# Side-chain substitutions at an antibody interface with a histidine kinase domain

This site asks a binder to cover exposed aromatic rings and a glycine on a helical surface while also satisfying the charged side chains and backbone polar groups beside them. The target is a signal transduction histidine kinase dimerisation/phosphoacceptor domain-containing protein from Candidatus Colwellbacteria, and the binder is an antibody Fv. All structures and binding outcomes here are computed predictions, not measurements.

Target sequence: MENPGEGQEDHLRVLKHNLKTPLTVVKGYLSFWKNDSNLRFPPKKQKEFVMKALENAEKLEELINTTFEEIMKDYEKKENKVI

Starting design: VH: EVQLVQSGAEVKKPGASVKVSCKASGYTSIYDPTYWVRQAPGQGLEWIGEIYPVVDLKNFNEKFKSRATLTVDTSTSTAYLELSSLRSEDTAVYYCARSFNYKYWGQGTLVTVSS VL: DIQMTQSPSSLSASVGDRVTITCKASQNIYSNLAWFQQKPGKAPKGLIYSASTLQSGVPSRFSGSGSGTDFTLTISSLQPEDFATYYCQQLYTESPTFGQGTKVEIK

Predicted complex (target, then binder):
Amino acid sequence: MENPGEGQEDHLRVLKHNLKTPLTVVKGYLSFWKNDSNLRFPPKKQKEFVMKALENAEKLEELINTTFEEIMKDYEKKENKVI
Amino acid sequence: EVQLVQSGAEVKKPGASVKVSCKASGYTSIYDPTYWVRQAPGQGLEWIGEIYPVVDLKNFNEKFKSRATLTVDTSTSTAYLELSSLRSEDTAVYYCARSFNYKYWGQGTLVTVSS
Amino acid sequence: DIQMTQSPSSLSASVGDRVTITCKASQNIYSNLAWFQQKPGKAPKGLIYSASTLQSGVPSRFSGSGSGTDFTLTISSLQPEDFATYYCQQLYTESPTFGQGTKVEIK
């Protein structure tokens, strides 16, 4: 039997990084509301920032779903090999 | 505390480029913007531009838009202003500022453009 | 671009005086105005943002008021360290602009 863990750990670290990328962008756009800094911009621009934050939140949700499906498929493959 | 340290004074000829650096120490928020402001001798303050590195948003004074480049190296907490096609009227002290409300300022960089 | 006009361009005052500086915007900027102080040979220092919010560490003798197009910086009792040039800046548009400055000198 091979020693699982190291390849799986590296895969999970890459996945974590990929999930954090859209989260960082969400936080970037929402940071304009820190200390009322959004008020520096016209209302149309403020709406644009919110919409871009939403778009990246939706990208994050999609990545979470596809990442979970990939992990579950890998888990099922390992169970099938044992069996 | 937070300090912004800018690169040293520069003397340039007309038509050259200059790159001014602004390194932050003591505070490293990747979400904070960097602003650039200049002041010609005996004159008031002139806003050049701003950069929000996480969302890759840059805004420029239209006067400088074709000649100015703003970048940030987040690994070193250093922002850069590059101004090309220099003219004598570009002689000024160039300042960087950080945080949304201009809380932190660099010491200024004198750029002199003369033949 | 939004034009920012300060009044007066300069003034002379004594320690203890109440000093008032005005800033007028060429169009409505709501409360998106900041005030800065600059001493000769030094970088500017932020005093007020959002028209009336005092920057941390700024003495309470400084205050800001106004909204829309007309804004005021007030120093209630001028101190020796307050002799400087003061600038307003609109931050409403994607191209912020400074006023021309007001120099406060010793009488």

Numbering is sequential along each chain. At the start, heavy Y31, V54 and V55 cover the helix around target G28, heavy Y52 and F100 meet target F32, and heavy L57 rests on target F49. Target R40 forms a salt bridge with heavy E50 and a hydrogen bond with heavy Y52. Light N32 hydrogen-bonds to the backbone of target L39 and R40, and light E94 pairs with target K45. Each step modifies the parent sequence, meaning the best design so far.

## Step 1

Heavy Y52->A + heavy F100->H is evaluated, and the result is predicted to be a far looser binder than the parent sequence. Both original rings lie against target F32. Alanine removes one of them, along with the hydrogen bond to target R40, and histidine makes the other smaller and more polar. Lost aromatic cover is a plausible cause, but the variant has no reliable pose to confirm it.

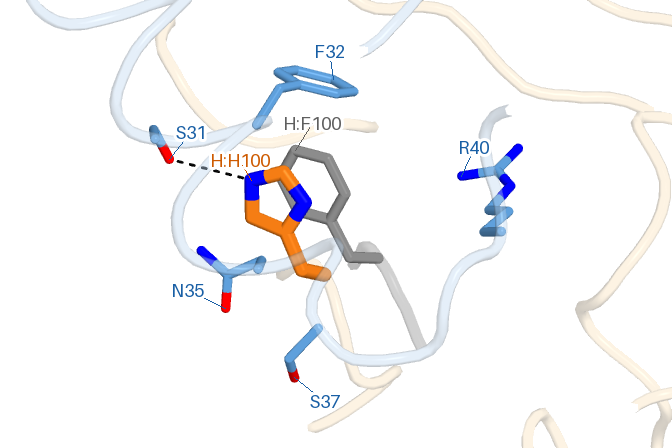
Heavy F100->H, with the old side chain in gray, the new one in orange and target S31, F32, N35, S37 and R40 in blue. Throughout, dashed lines are the polar contacts of just the one model drawn; the text follows the consensus of the predictions, so the two can differ.

## Step 2

When it comes to heavy Y52->A + light Y49->F, predicted binding gets worse. Light Y49 is a framework residue with no consistent target contact, so suspicion falls on heavy Y52, which engages target F32 and R40. This complex is also too uncertain to show the new contacts.

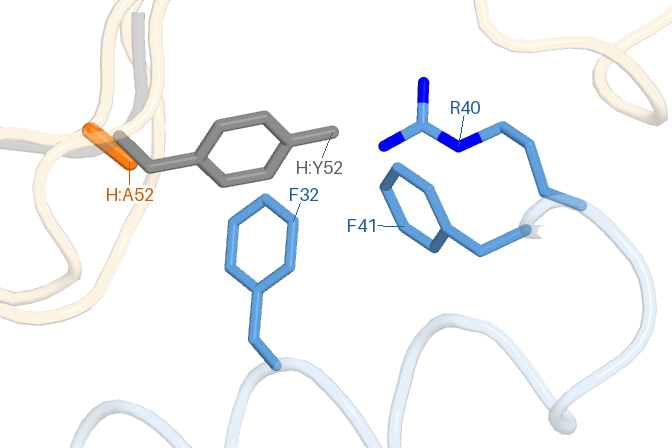
Heavy Y52->A beside target F32, R40 and F41.

## Step 3

For light E94->A + light P96->L, both in CDR-L3, computed affinity is lower. Alanine gives up the salt bridge to target K45, although its backbone now hydrogen-bonds to that of target R40. Leucine settles against target R40, which proline only grazes, and new packing appears at target S31, L39 and F41. These gains apparently do not repay the lost charge pair.

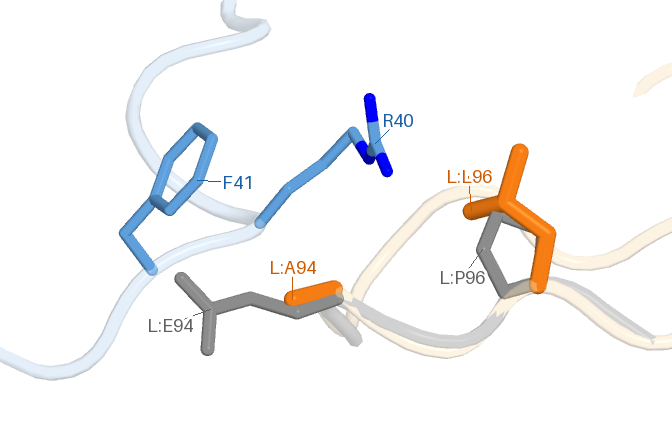
Light E94->A + light P96->L near target R40 and F41, with the old binder overlaid on the new pose.

## Step 4

With heavy V55->I + light P96->L, the design is predicted to bind better. In CDR-H2, isoleucine keeps valine's contacts with target G28, Y29 and F32, and its extra carbon may better fill the space over the glycine. Light L96 again lies against target R40, now joined by light Y92, while the light E94 carboxylate is retained. Either substitution could supply the gain, and both enter the parent sequence.

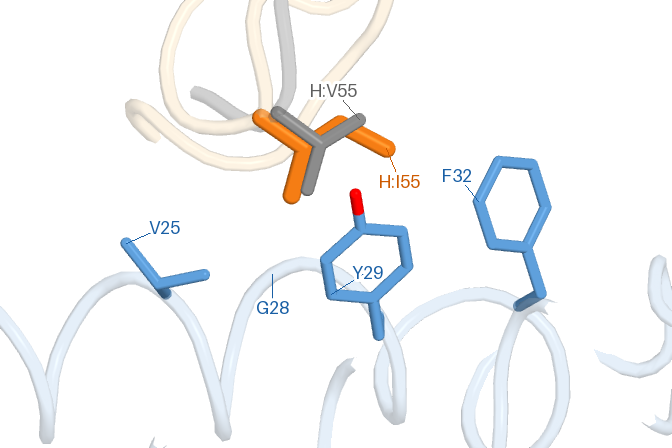
Heavy V55->I beside target V25, G28, Y29 and F32.

## Step 5

Relative to the parent sequence, heavy Y52->L + light Y92->M greatly weakens the modelled association. Leucine scarcely reaches target F32, and its side chain cannot hydrogen-bond to target R40. Methionine only brushes target L39, R40 and F41. Heavy L57 shifts from target F49 to F32 and F41, and light N32 loses its bond to target L39, suggesting that the tyrosines help seat the wider interface.

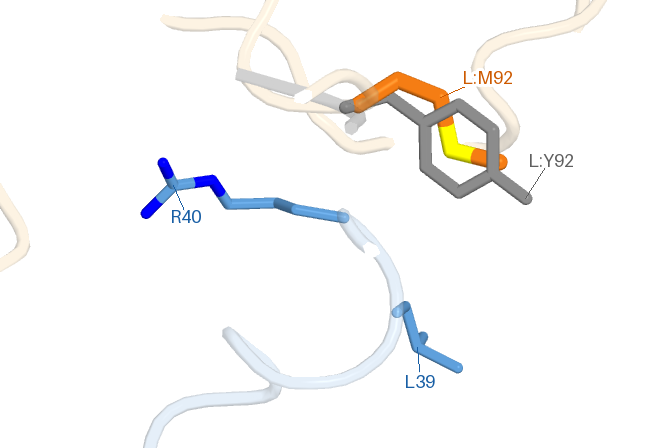
Light Y92->M near target L39 and R40, with the old binder overlaid on the new pose.

## Step 6

On this prediction, heavy P53->A + heavy F100->Y would make binding stronger. Heavy position 53 has no persistent target contact before or after, so any effect there is probably on the shape of CDR-H2. In CDR-H3, the ring moves from target F32 and S37 to target N35, a polar neighbor that may suit tyrosine, though no hydrogen bond is seen. The contacts do not clearly explain the gain. Both substitutions are carried forward.

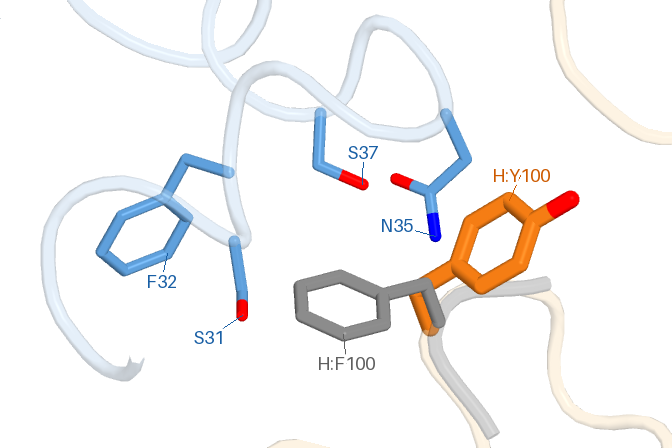
Heavy F100->Y among target S31, F32, N35 and S37.

## Step 7

The pair under evaluation is heavy N59->L + light L96->M, and it gives a looser predicted binder than the parent sequence. Heavy position 59 stays peripheral, trading a faint contact with target R40 for one with F41. Methionine still lies against target R40, but light L91 and T93 each lose a backbone hydrogen bond to it. The branched leucine may hold CDR-L3 in a better shape than flexible methionine does.

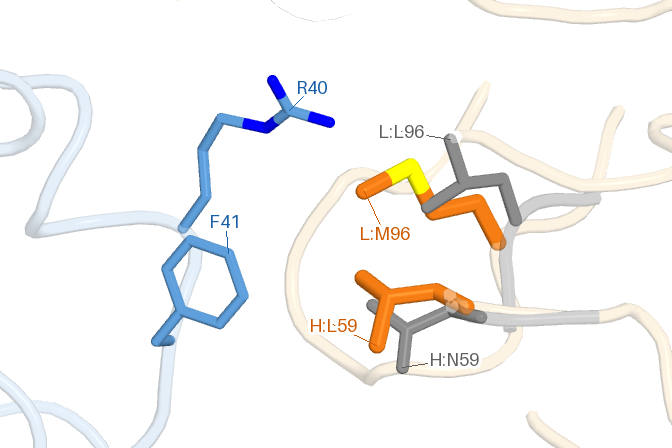
Heavy N59->L + light L96->M beside target R40 and F41.

## Step 8

When it comes to heavy Y31->I + light L91->F, modelled binding gets far worse. The CDR-H1 tyrosine spans target T24, K27, G28 and S31, whereas isoleucine reaches only target K27 and G28. Phenylalanine loses the packing and backbone hydrogen bond that light L91 offers target R40. Light N32 and T93 also lose bonds to the target backbone, as if the larger ring displaces this segment.

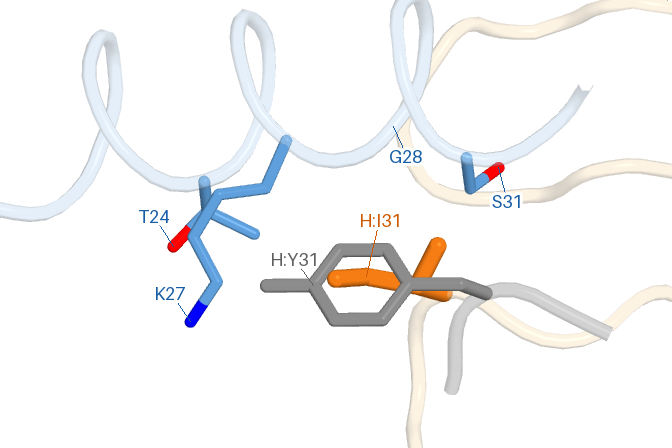
Heavy Y31->I against target T24, K27, G28 and S31.

## Step 9

For heavy Y52->R + light T93->S, predicted affinity is much lower. Arginine still contacts target F32 but loses the hydrogen bond to target R40 and brings a like charge near it. Serine, lacking threonine's methyl group, keeps a backbone hydrogen bond to target R40 but loses both the backbone-to-backbone bond and the contact with target P42. Both changes probably loosen the hold around target R40.

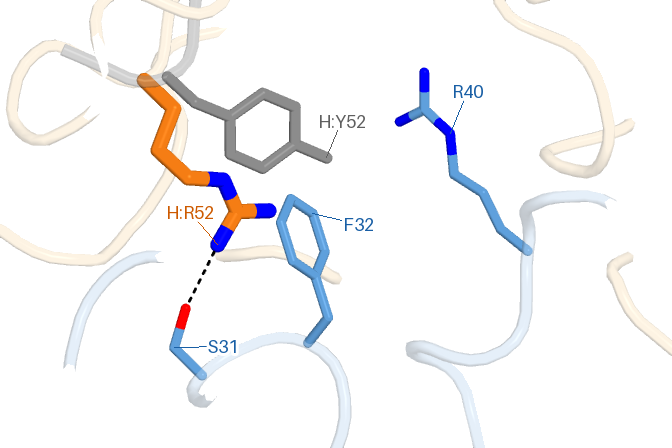
Heavy Y52->R beside target S31, F32 and R40.

## Step 10

With heavy Y35->G + heavy Y52->D, the design is expected to bind far worse. Heavy Y35 only skims target R40, but reducing it to glycine may remove support for neighboring side chains. Aspartate could in principle pair with target R40, yet it is short and cannot replace a ring against target F32. No dependable pose is available to test either explanation.

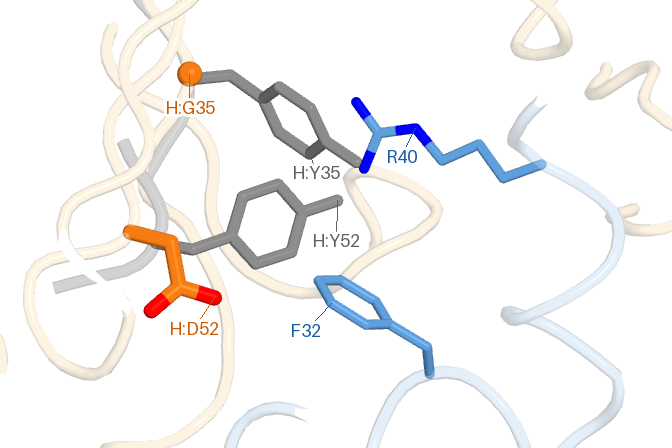
Heavy Y35->G + heavy Y52->D near target F32 and R40.

## Step 11

Relative to the parent sequence, heavy Y31->L + light L91->I weakens the predicted association. Heavy L31 keeps target K27 and S31 but loses T24 and G28. Like isoleucine in step 8, it covers only part of the tyrosine's footprint, suggesting that a flat ring fits this helix face better. Light I91 preserves the backbone hydrogen bond to target R40 but no longer packs against it.

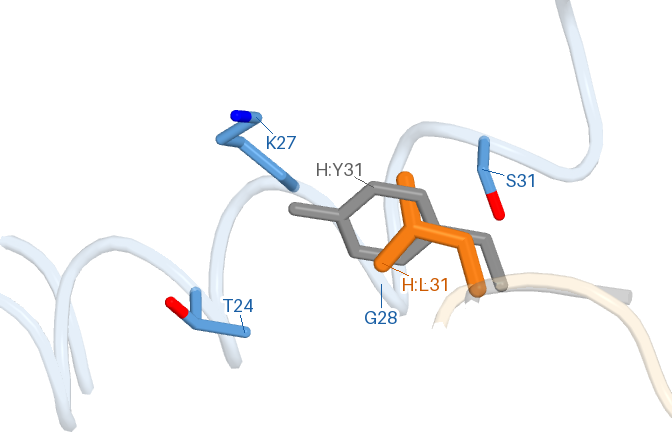
Heavy Y31->L against target T24, K27, G28 and S31.

## Step 12

On this prediction, heavy L57->Y + heavy Y100->Q would make binding weaker. Heavy Y57 extends from target F49 to F32 and F41, while glutamine exchanges contact with target N35 for a hydrogen bond to the target S31 backbone. Meanwhile, target R40 loses its hydrogen bond with heavy Y52 and its packing with light L91. The broader aromatic contact seems insufficient to offset this.

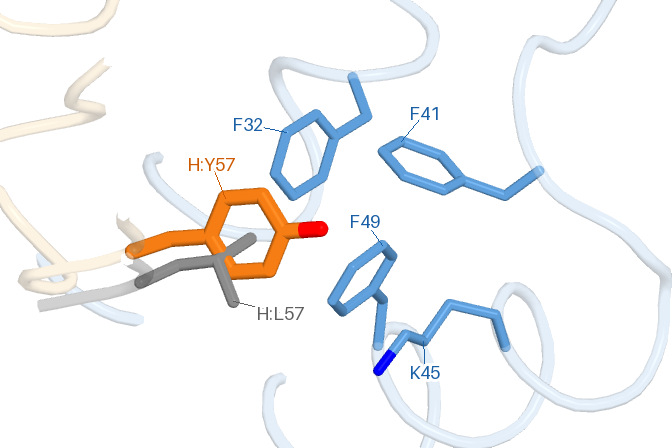
Heavy L57->Y among target F32, F41, K45 and F49.

## Step 13

Heavy V54->K + heavy L57->I is evaluated, and the modelled binder is far looser than the parent sequence. Lysine keeps the contact with target T24, and isoleucine keeps target F49 while adding F32, so the contacts do not explain the drop. One possibility is that lysine is poorly accommodated beside a helix that already carries the positive charge of target K27.

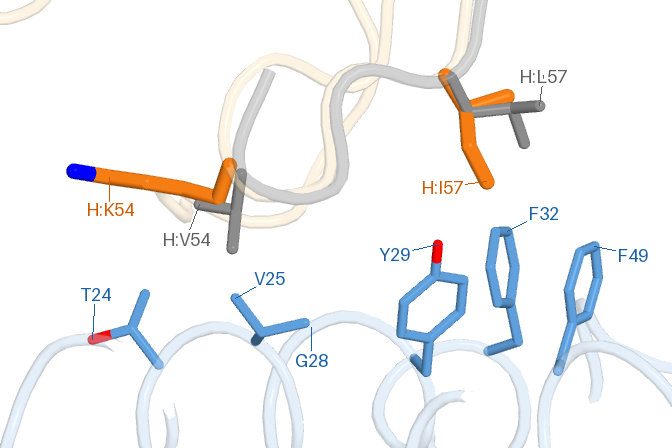
Heavy V54->K + heavy L57->I with target T24, V25, G28, Y29, F32 and F49.

## Step 14

When it comes to light Y92->E + light E94->W, computed binding gets much worse. In the parent sequence, light Y92 lies across target R40, F41 and P42, and light E94 forms the salt bridge to target K45. Both replacements make only glancing contact, and light T93 loses its backbone-to-backbone bond with target R40. CDR-L3 keeps its net charge, so the placement of ring and carboxylate appears to matter.

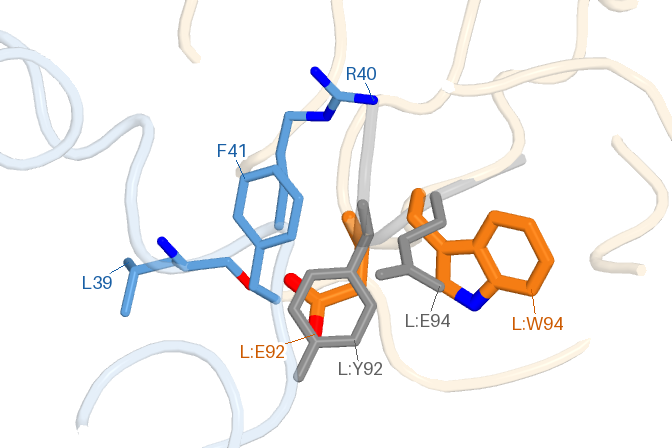
Light Y92->E + light E94->W near target L39, R40 and F41, with the old binder overlaid on the new pose.

## Step 15

For heavy Y100->R + light L96->K, expected affinity is far lower. Arginine leaves target N35 to hydrogen-bond with target S31 and lie against F32. Lysine abandons leucine's packing against target R40, which also loses its salt bridge to heavy E50 and hydrogen bond to heavy Y52. Added positive charge probably disrupts the pocket that receives the target arginine.

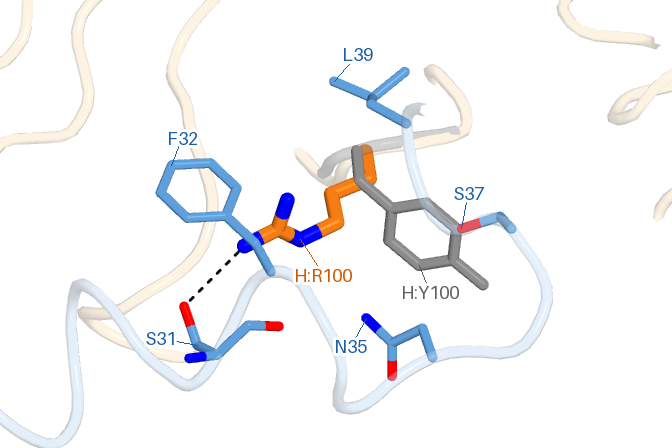
Heavy Y100->R among target S31, F32, N35, S37 and L39.

## Step 16

With heavy Y100->F + light N32->A, the design ends up with far worse predicted binding. Phenylalanine leaves target N35 for S31, F32 and S37, much as in the starting design. In CDR-L1, alanine lacks the amide that hydrogen-bonds to the target L39 backbone. Each substitution removes a polar group, and their costs cannot be separated.

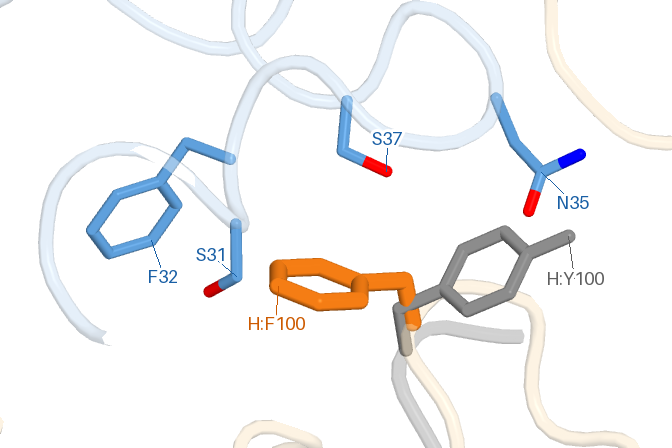
Heavy Y100->F among target S31, F32, N35 and S37.

## Step 17

Relative to the parent sequence, heavy Y52->R + heavy V54->I weakens the computed association. Isoleucine meets target T24 just as valine does. Arginine, as in step 9, retains target F32 but gives up the hydrogen bond to target R40, which makes it the likelier cause.

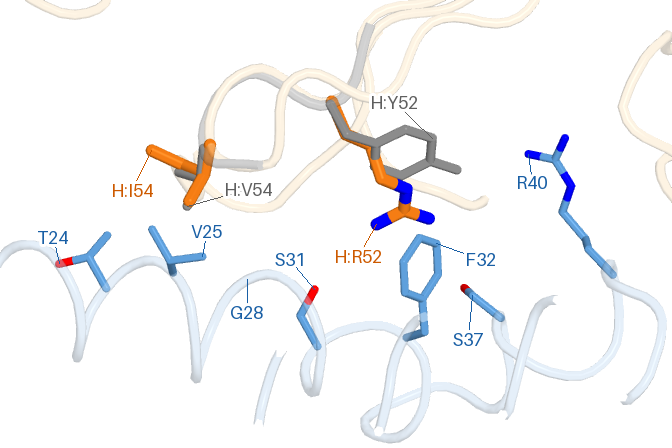
Heavy Y52->R + heavy V54->I with target T24, V25, G28, S31, F32, S37 and R40.

## Step 18

On this prediction, light N32->E + light T93->M would make binding weaker. Glutamate hydrogen-bonds to target S37 in place of the L39 backbone. Methionine contacts target L39, F41 and P42, and its backbone pairing moves from target R40 to L39. Heavy Y52 switches its hydrogen bond from target R40 to D36, and light L91 also loses its bond to target R40. The new contacts seem to be worth less than those they displace.

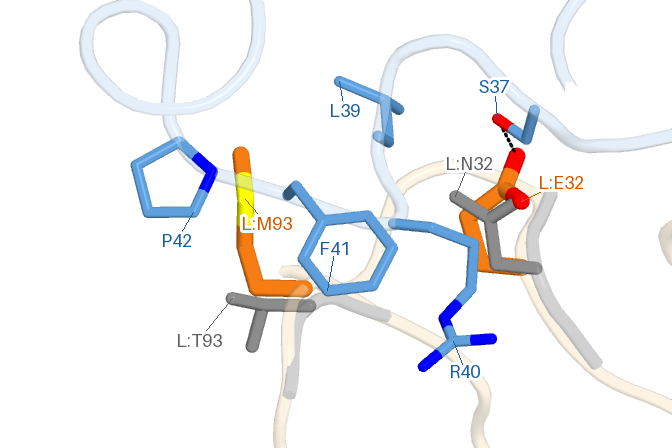
Light N32->E + light T93->M near target S37, L39, R40, F41 and P42, with the old binder overlaid on the new pose.

## Final design

The best design comes from step 6 and carries heavy P53->A + heavy V55->I + heavy F100->Y + light P96->L. It is predicted to bind far better than the starting design, with moderate confidence in the modelled interface.

Final sequence: VH: EVQLVQSGAEVKKPGASVKVSCKASGYTSIYDPTYWVRQAPGQGLEWIGEIYAVIDLKNFNEKFKSRATLTVDTSTSTAYLELSSLRSEDTAVYYCARSYNYKYWGQGTLVTVSS VL: DIQMTQSPSSLSASVGDRVTITCKASQNIYSNLAWFQQKPGKAPKGLIYSASTLQSGVPSRFSGSGSGTDFTLTISSLQPEDFATYYCQQLYTESLTFGQGTKVEIK

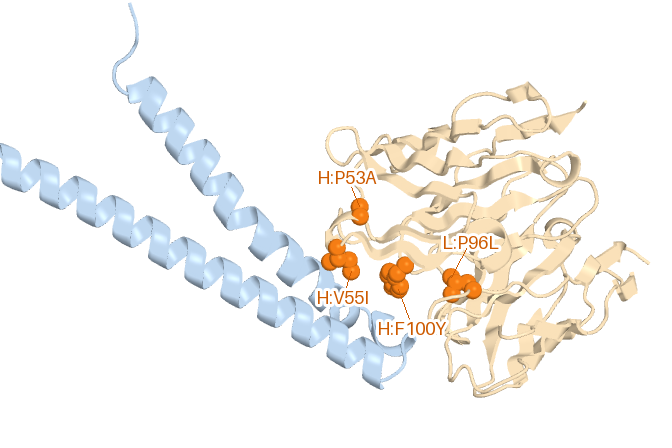
The whole final complex, with the target in pale blue, the binder in pale orange and side chains that differ from the start as orange spheres.

## What the target wants from a binder

Because every step pairs substitutions, preferences at single positions are inferences. The predictions favor enclosing target R40 with a carboxylate at heavy 50, a tyrosine at heavy 52, leucines at light 91 and 96, and backbone hydrogen bonds from light L91 and T93. Around this pocket, they favor an amide at light 32 for the target L39 backbone, a ring at light 92 across target R40 to P42, and an acid at light 94 for target K45.

Along the helices, they favor tyrosine at heavy 31 over target G28, with aliphatic side chains nearby: heavy V54 for target T24, heavy I55 for target Y29 and F32, and heavy L57 for target F49. Heavy Y100 beside target N35 is favored in combination with heavy A53.

They disfavor replacing the rings at heavy 31, heavy 52 or light 92, and adding lysine or arginine opposite this already basic surface. They also disfavor extra packing that comes at the expense of the hydrogen bonds and salt bridges to target R40 and K45.